The starting design is a 66-residue helical minibinder that rests its first and third helices against a cytoplasmic protein from Corynebacterium mastitidis.

Target: MGIDHHRLYAETTELSESLPGAEVYSFTPGWEAARVCGKWFMLTTVLKEERIVILKAAPEDAMALRQMYREITTGYHMNKRHWITVRAGGGMSAELLRELVTDSYRAVLGTIPRSRRPLGWERYLA

Starting design: SKERARLTLEGILAAMSGYPEGLEILRKVIAELKAAGKHKEAAKLQAILEPLEVQVADDQADERRN

The two are predicted to dock like this:
């Protein structure tokens, strides 16, 4: 039931690219990010030959997730209160991963003025 | 160059972590690339300044609340 390294990358990037106004791109060699209205909600890189995905989460959720899942640690090179690092493993289902990516997008979208939000944003912030 | 690539990565990672010094490093690298005529490379770095500025600003706001 847990996601493997290849599926972690593919599922994360495909979902991120599908979200309204979102774009996945390489911002420096070895690193990719998803942005919406100039703000990042997902970053991904290879660390010690392991694919990692870095996502935004509310501080209380980030803390709880790190306690519940060995696959979740503090955000690599990001603010440790608001960002988590997600790894493949038995506890990381594709469903949980999709929820975490979508929640990160929601968190960032909520910081964007209504008038600047991409078409279709209402589905995610209702 | 190897030195420029190292400095670029240092600047990016510092800005991602919320350090305004990372932005200063990147602005200097962008200026060097433009002076060297490497406009495509400069544009790539210029395009990531906005999300990095967001990370620095968010981190500073978070520290003021704590």
């Amino acid at each position: 039931m847990g996601i493997d390294h290849h599926r972690l990358y593919a599922e994360t990037t495909e979902l991120s690219e599908s979200l309204p106004g979102a774009e996945v791109y390489s911002f420096t060699p070895g690193w990719e990010a998803a942005r919406v209205c100039g703000k990042w909600f997902m970053l991904t890189t290879v660390l010690k030959e392991e694919r990692i995905v870095i996502l935004k989460a509310a501080p209380e959720d980030a803390m709880a997730l790190r306690q519940m899942y060995r696959e979740i640690t503090t955000g690599y090179h990001m603010n440790k209160r608001h960002w988590i690092t997600v790894r493949a493993g038995g506890g990381m289902s594709a469903e949980l991963l999709r929820e975490l990516v979508t929640d990160s997008y929601r968190a960032v979208l909520g910081t964007i003025p209504r008038s600047r939000r991409p078409l279709g944003w209402e589905r995610y912030l209702a | 160059s190897k030195e420029r690539a190292r400095l670029t990565l240092e600047g990016i990672l510092a800005a991602m972590s919320g350090y305004p010094e990372g932005l200063e490093i990147l602005r200097k690298v962008i200026a060097e690339l433009k002076a060297a005529g490497k406009h495509k490379e400069a544009a790539k770095l210029q395009a990531i300044l906005e999300p990095l500025e967001v990370q620095v600003a968010d981190d500073q706001a978070d520290e003021r609340r704590n």

Helix 1 lays Ile12, Leu13 and Met16 across a patch that includes the target's Phe27, Trp31 and His77. Helix 3 covers target Trp40, then reaches target Lys56, Asn79 and Arg81 with acidic side chains. All structures and outcomes here are computed, not measured. Each trial modifies the best design so far, called the baseline.

## Trial 1: Positions 12 and 47

What happens on changing isoleucine 12 to valine and alanine 47 to leucine? Ile12 packs against target Phe27 and Thr28; Ala47 grazes target Arg35.

Result: Predicted affinity decreases. Val12 keeps only Phe27, and Leu47 finds no lasting partner, so thinner packing may contribute.

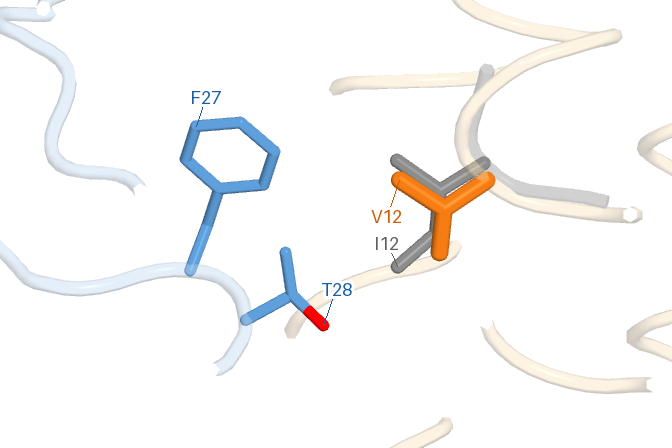
Isoleucine 12 to valine beside target Phe27 and Thr28, with old side chains gray, new ones orange and target residues blue. Each close-up shows one of several predicted models, with close polar atoms joined by dashes; the text goes by what most predictions agree on, which may be fewer bonds.

## Trial 2: Along helix 3

How do leucine 52 to valine, aspartate 59 to leucine and aspartate 62 to histidine fare? Leu52 touches target Trp40. Both aspartates hydrogen-bond to target Asn79, and Asp62 also binds target His82 and Arg81.

Result: The predicted effect is negative. The binder docks differently, with Val52 still on Trp40, Leu59 unengaged and His62 on target Thr111. Losing the polar network is a plausible cause.

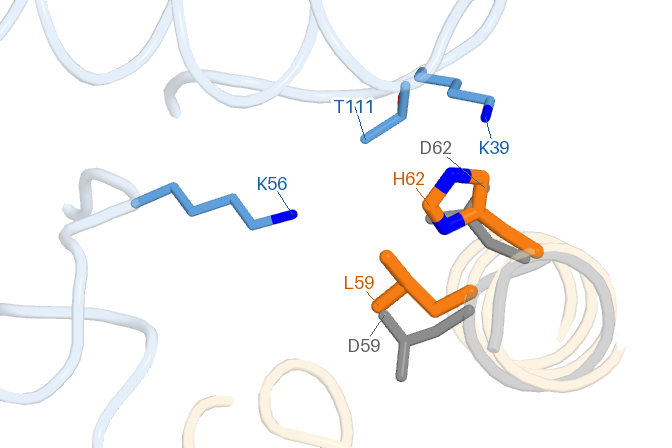
Aspartate 59 to leucine and aspartate 62 to histidine, overlaid near target Lys39, Lys56 and Thr111.

## Trial 3: Positions 13 and 58

What about leucine 13 to tyrosine with aspartate 58 to glutamate? Leu13 lies against target Trp31 and His77, while Asp58 forms a salt bridge with target Lys56.

Result: Predicted affinity increases, and both mutations enter the baseline. Tyr13 keeps both partners and adds a hydrogen bond to Trp31; Glu58 preserves the bridge. Either could be responsible.

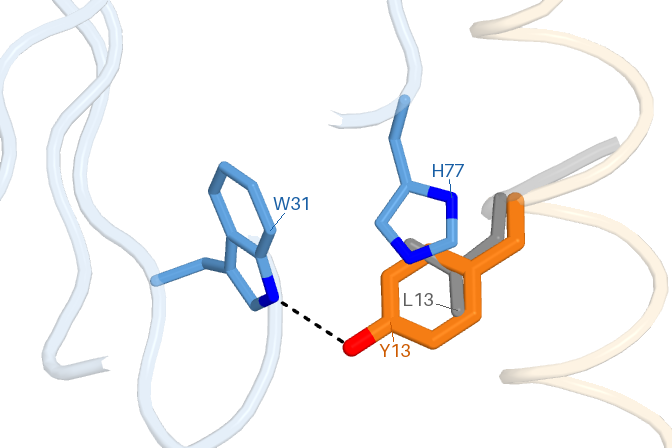
Leucine 13 to tyrosine beside target Trp31 and His77.

## Trial 4: Charge at 58

What follows from glutamate 58 to leucine, at the bridge to target Lys56?

Result: A large predicted loss. The binder adopts another pose, where Leu58 only brushes target Gly38 and Lys39. These lysines probably call for an acidic partner.

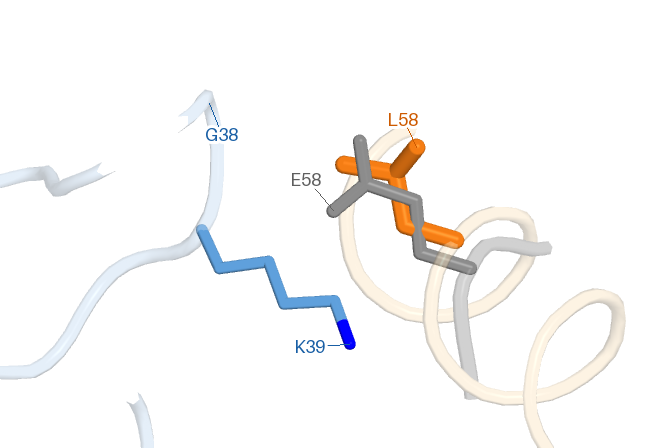
Glutamate 58 to leucine, overlaid near target Gly38 and Lys39.

## Trial 5: Across two helices

How do tyrosine 13 to leucine, isoleucine 48 to alanine and arginine 65 to glutamate combine? Tyr13 contacts target Trp31 and His77, Ile48 touches target Phe27, and Arg65 has no regular partner.

Result: Predicted affinity decreases sharply. The binder shifts, moving Leu13 onto target Tyr76 and Met16 off Trp31 and His77. Ala48 still reaches Phe27, and Glu65 stays free. Disturbed aromatic packing may be the cost.

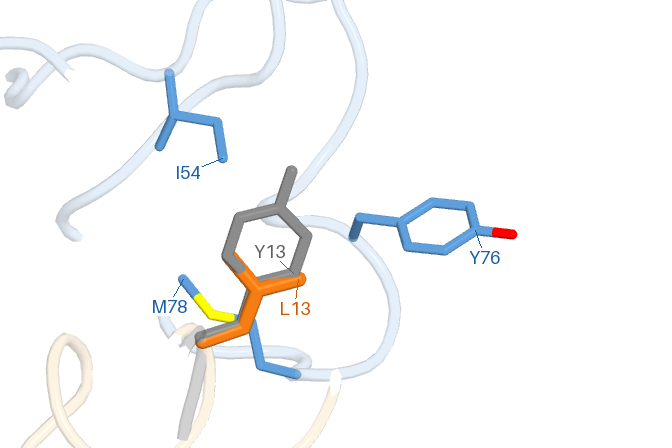
Tyrosine 13 to leucine, overlaid near target Ile54, Tyr76 and Met78.

## Trial 6: Size at 13

What does tyrosine 13 to valine do on its own, where the ring meets target Trp31 and His77?

Result: It is predicted to be highly damaging, and no reliable pose emerges. Valine is probably too short to span both rings.

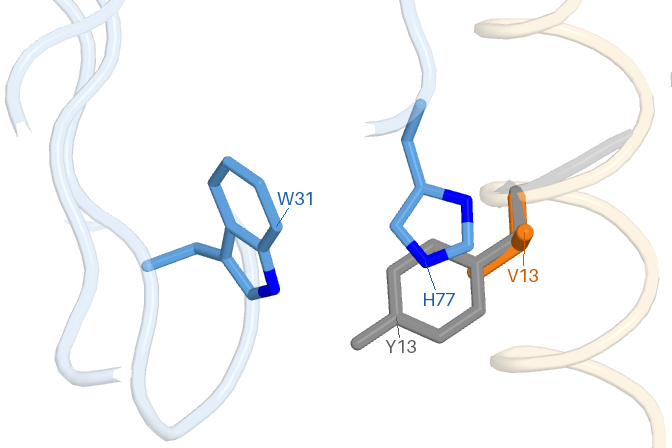
Tyrosine 13 to valine, placed on the baseline pose beside target Trp31 and His77.

## Trial 7: Positions 12 and 65

What comes of isoleucine 12 to asparagine with arginine 65 to tyrosine? Ile12 now rests on target Thr28, while Arg65 holds no steady contact.

Result: The predicted effect is strongly negative, leaving the binder's placement uncertain. A polar amide may suit this hydrophobic face poorly, though the mutations are not separated.

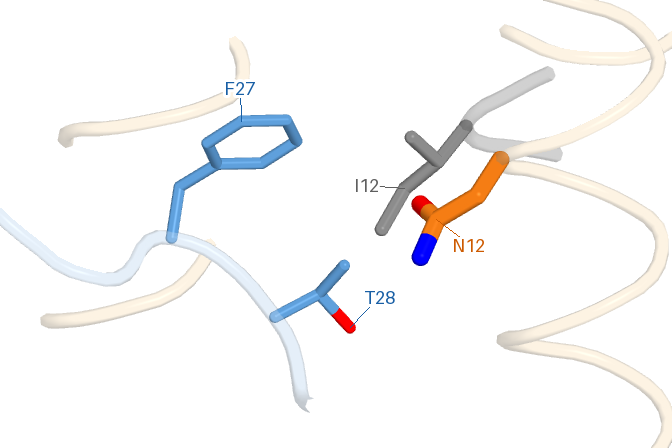
Isoleucine 12 to asparagine, placed on the baseline pose near target Phe27 and Thr28.

## Trial 8: The periphery

Do leucine 9 to phenylalanine, arginine 65 to lysine and asparagine 66 to arginine matter? Only Leu9 reaches the target, skimming Thr28.

Result: The trio is predicted to diminish binding. Phe9 skims target Thr28 and Pro29, and the others remain unengaged, so the contacts offer no explanation.

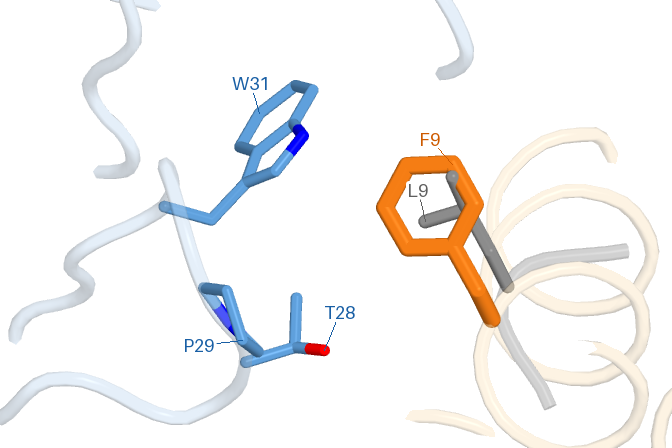
Leucine 9 to phenylalanine near target Thr28, Pro29 and Trp31.

## Trial 9: The hydroxyl at 17

What is the effect of serine 17 to alanine? Ser17 hydrogen-bonds to the backbone of target His77 through both its own backbone and its side chain.

Result: A large predicted gain puts Ala17 in the baseline. The backbone bond survives and the binder shifts, bringing Met16 onto target Trp40 and Ile12 onto target Phe27, although Tyr13 loses its hydrogen bond. Small, helix-favoring alanine may allow better seating.

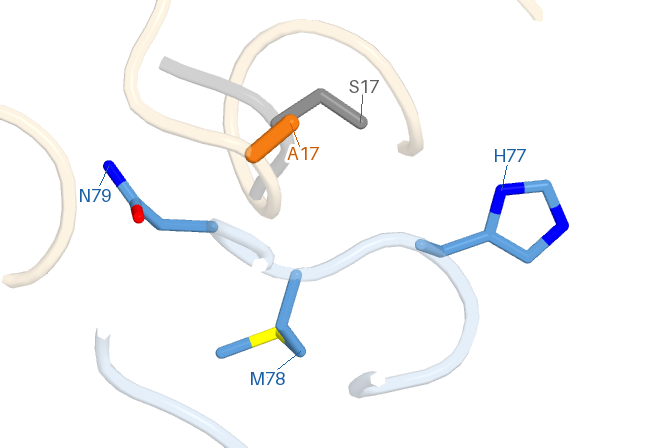
Serine 17 to alanine beside target His77, Met78 and Asn79.

## Trial 10: Reach at 59

How does aspartate 59 to glutamate fare? Asp59 packs against target Asn79 and hydrogen-bonds to it.

Result: Predicted affinity decreases steeply. Glu59 keeps the bond, but the binder moves and Met16 leaves target Phe27 and Trp40. The extra length may push the helices out of position.

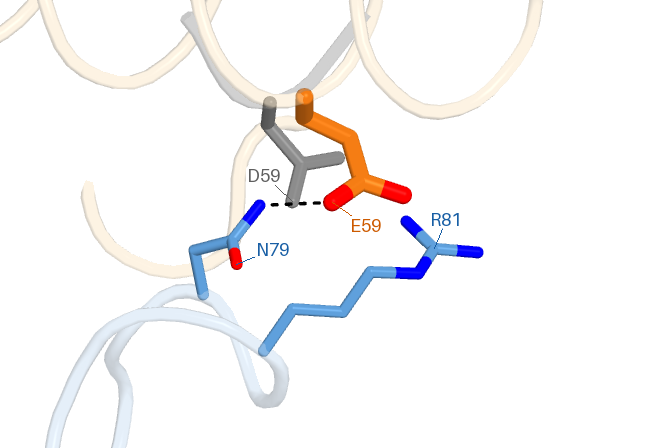
Aspartate 59 to glutamate, overlaid near target Asn79 and Arg81.

## Trial 11: Center and tail

What about methionine 16 to valine, glutamate 63 to lysine and arginine 65 to tyrosine? Met16 nestles among target Phe27, Trp31, Trp40 and Met78. Glu63 now binds target Asn79, His82 and Arg81, and Arg65 grazes target Thr111.

Result: The set is predicted to be very damaging, with no dependable pose. Valine could underfill the pocket, and lysine could repel Arg81.

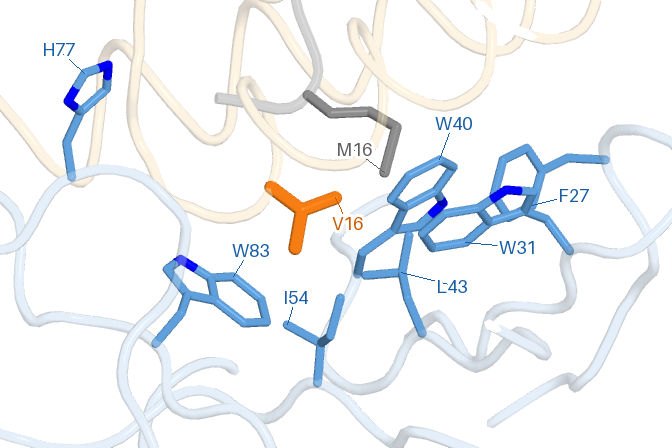
Methionine 16 to valine among target residues including Phe27, Trp31 and Trp40.

## Trial 12: The middle of helix 3

How do glutamine 55 to histidine, glutamate 58 to alanine and aspartate 59 to threonine play out? The original residues contact target Trp40, Lys39 and Asn79, respectively.

Result: A predicted loss. His55 extends its packing to target Met78 and Trp83, but Ala58 forfeits the salt bridge and Thr59 touches Asn79 without a hydrogen bond. The polar losses may outweigh the added packing.

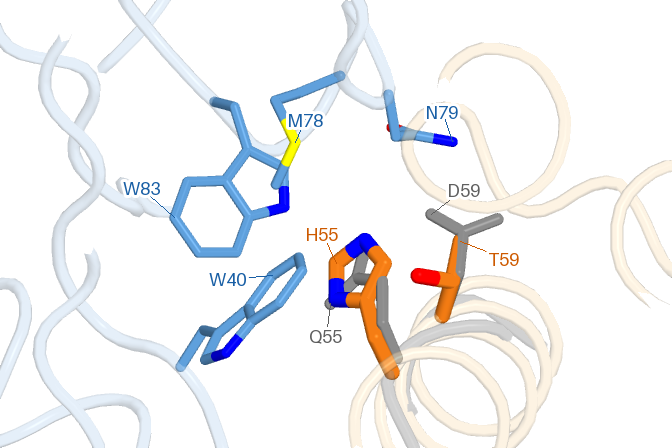
Glutamine 55 to histidine and aspartate 59 to threonine near target Trp40, Met78, Asn79 and Trp83.

## Trial 13: Size at 17

What happens with alanine 17 to isoleucine, at the backbone bond to target His77?

Result: It is predicted to diminish binding greatly. Ile17 keeps the bond and packs on His77, but the binder shifts and Met16 loses target Trp40. Bulk here seems to disturb the seating.

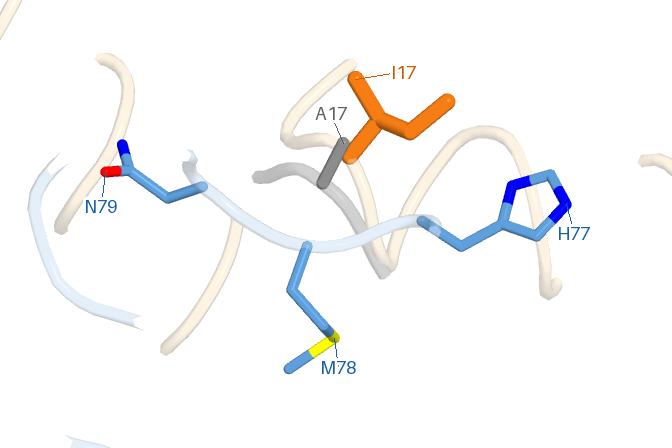
Alanine 17 to isoleucine beside target His77, Met78 and Asn79.

## Trial 14: A ring at 59

How does aspartate 59 to histidine affect the partnership with target Asn79?

Result: The predicted effect is strongly negative. His59 hardly reaches Asn79, and the binder's Glu63 loses its hydrogen bonds to target Asn79 and His82. Compact aspartate apparently supports the surrounding network.

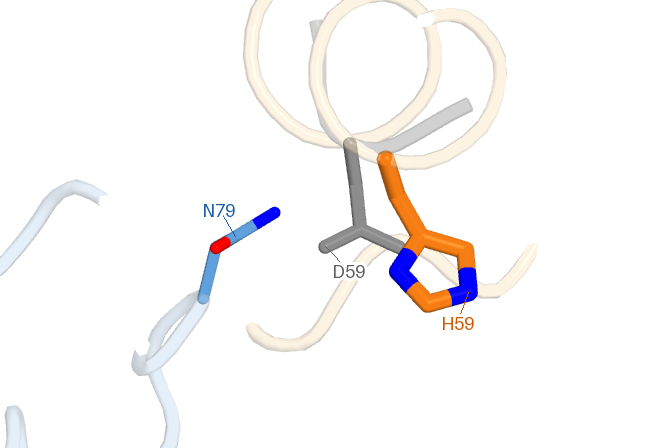
Aspartate 59 to histidine, overlaid beside target Asn79.

## Trial 15: Polarity at 55

What does glutamine 55 to methionine do at the contact with target Trp40?

Result: Predicted affinity decreases substantially. Met55 adds target Met78 and Trp83, but the pose shifts and the binder's Met16 loses target Phe27 and Trp40. The new packing may come at the center's expense.

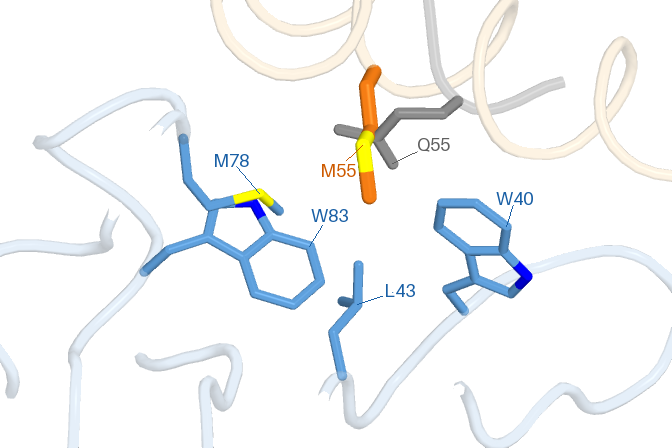
Glutamine 55 to methionine among target Trp40, Leu43, Met78 and Trp83.

## Trial 16: Positions 16, 17 and 63

What follows from methionine 16 to phenylalanine, alanine 17 to glutamate and glutamate 63 to aspartate? Met16 fills the target's aromatic pocket, Ala17 bonds to target His77, and Glu63 bridges to target Arg81.

Result: A large predicted loss, without a trustworthy pose. Crowding on helix 1 or shorter reach at 63 could each contribute.

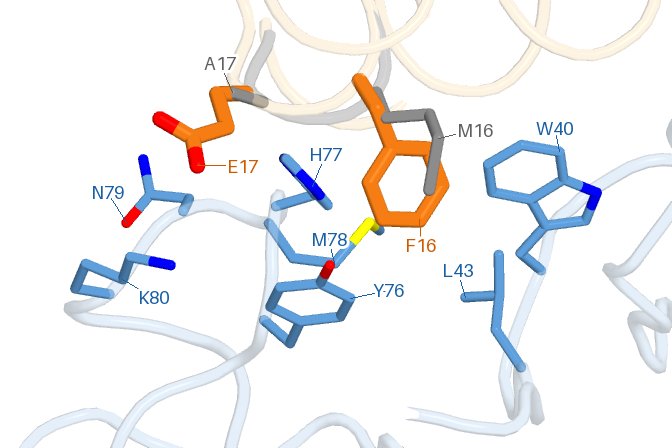
Methionine 16 to phenylalanine and alanine 17 to glutamate, placed on the baseline pose near target Trp40, His77 and Met78.

## Trial 17: Branching at 16

How does methionine 16 to leucine fare among target Phe27, Trp31, Trp40 and Met78?

Result: It is predicted to be severely damaging. The binder docks differently, with Leu16 against target Leu43 and Trp83 and a backbone hydrogen bond to the latter. Hydrophobicity alone appears insufficient.

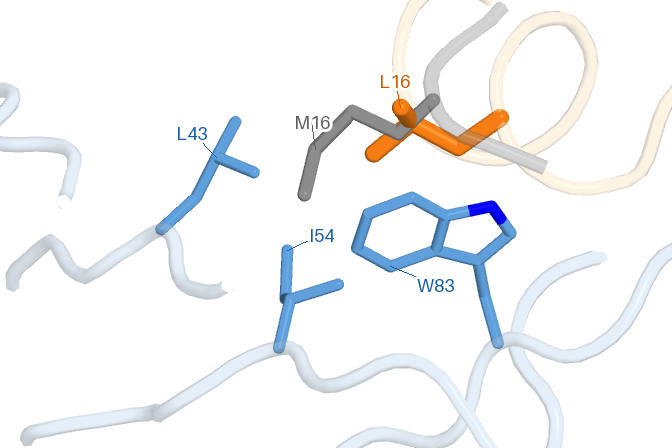
Methionine 16 to leucine, overlaid near target Leu43, Ile54 and Trp83.

## Trial 18: A ring at 16

What about methionine 16 to phenylalanine alone, in that same pocket?

Result: Predicted affinity decreases sharply, and no convincing pose is found. The pocket likely prefers a flexible, unbranched chain.

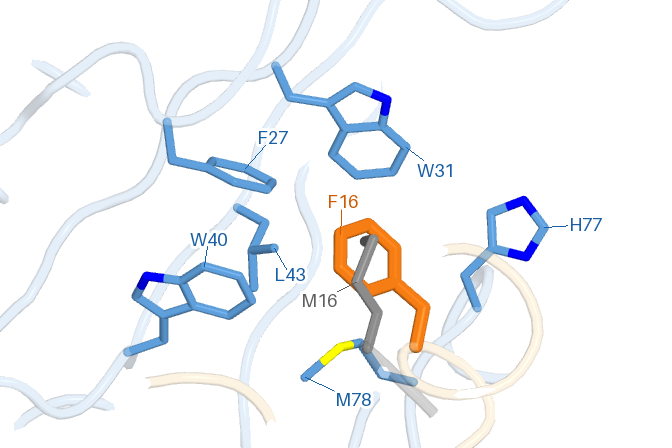
Methionine 16 to phenylalanine among target residues including Phe27, Trp31, Trp40 and Met78.

## Trial 19: Positions 19, 51 and 55

How do tyrosine 19 to aspartate, proline 51 to aspartate and glutamine 55 to histidine combine? Tyr19 has no lasting target contact, Pro51 touches target Phe27 and Trp40, and Gln55 touches Trp40.

Result: The combination is predicted to boost binding and becomes the baseline. Asp51 hydrogen-bonds to target Tyr25 and forms a salt bridge with target Arg35, His55 packs on target Trp40 and Trp83, and Asp19 stays free. The new polar links may help, but no mutation can be credited alone.

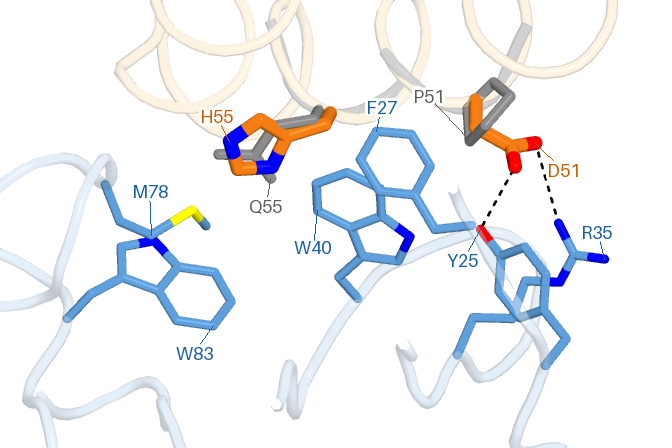
Proline 51 to aspartate and glutamine 55 to histidine near target Tyr25, Phe27, Arg35, Trp40 and Trp83.

## What the target favors

The best design comes from trial 19, with a large predicted gain over the start. It carries Tyr13, Ala17, Asp19, Asp51, His55 and Glu58.

Final design: SKERARLTLEGIYAAMAGDPEGLEILRKVIAELKAAGKHKEAAKLQAILEDLEVHVAEDQADERRN

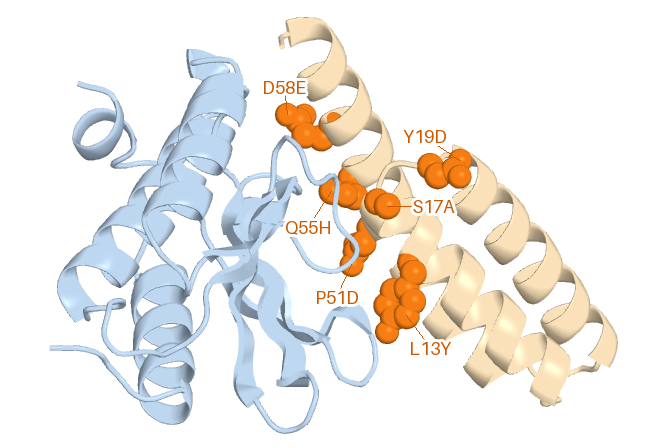
The final complex, with the target pale blue, the binder pale orange and changed side chains as orange spheres.

On helix 1, the predictions favor methionine at 16 in the target's aromatic pocket, tyrosine at 13 across target Trp31 and His77, and small alanine at 17 against the His77 backbone. The binder's Ile12, Ile48 and Leu52 supply hydrophobic cover for target Phe27.

On helix 3, they favor acids facing polar and basic target residues: Glu58 by Lys39 and Lys56, Asp59 by Asn79, Asp62 by Lys56, and Glu63 by Arg81 and His82. The binder's Asp51 and His55 also look suitable, though they succeed only as part of a group.

The models argue against replacing Met16, shrinking 13, enlarging 17 or 59, putting methionine at 55, or removing the charge at 58. Extra contacts at one site are a poor bargain when they pull Met16 from its pocket.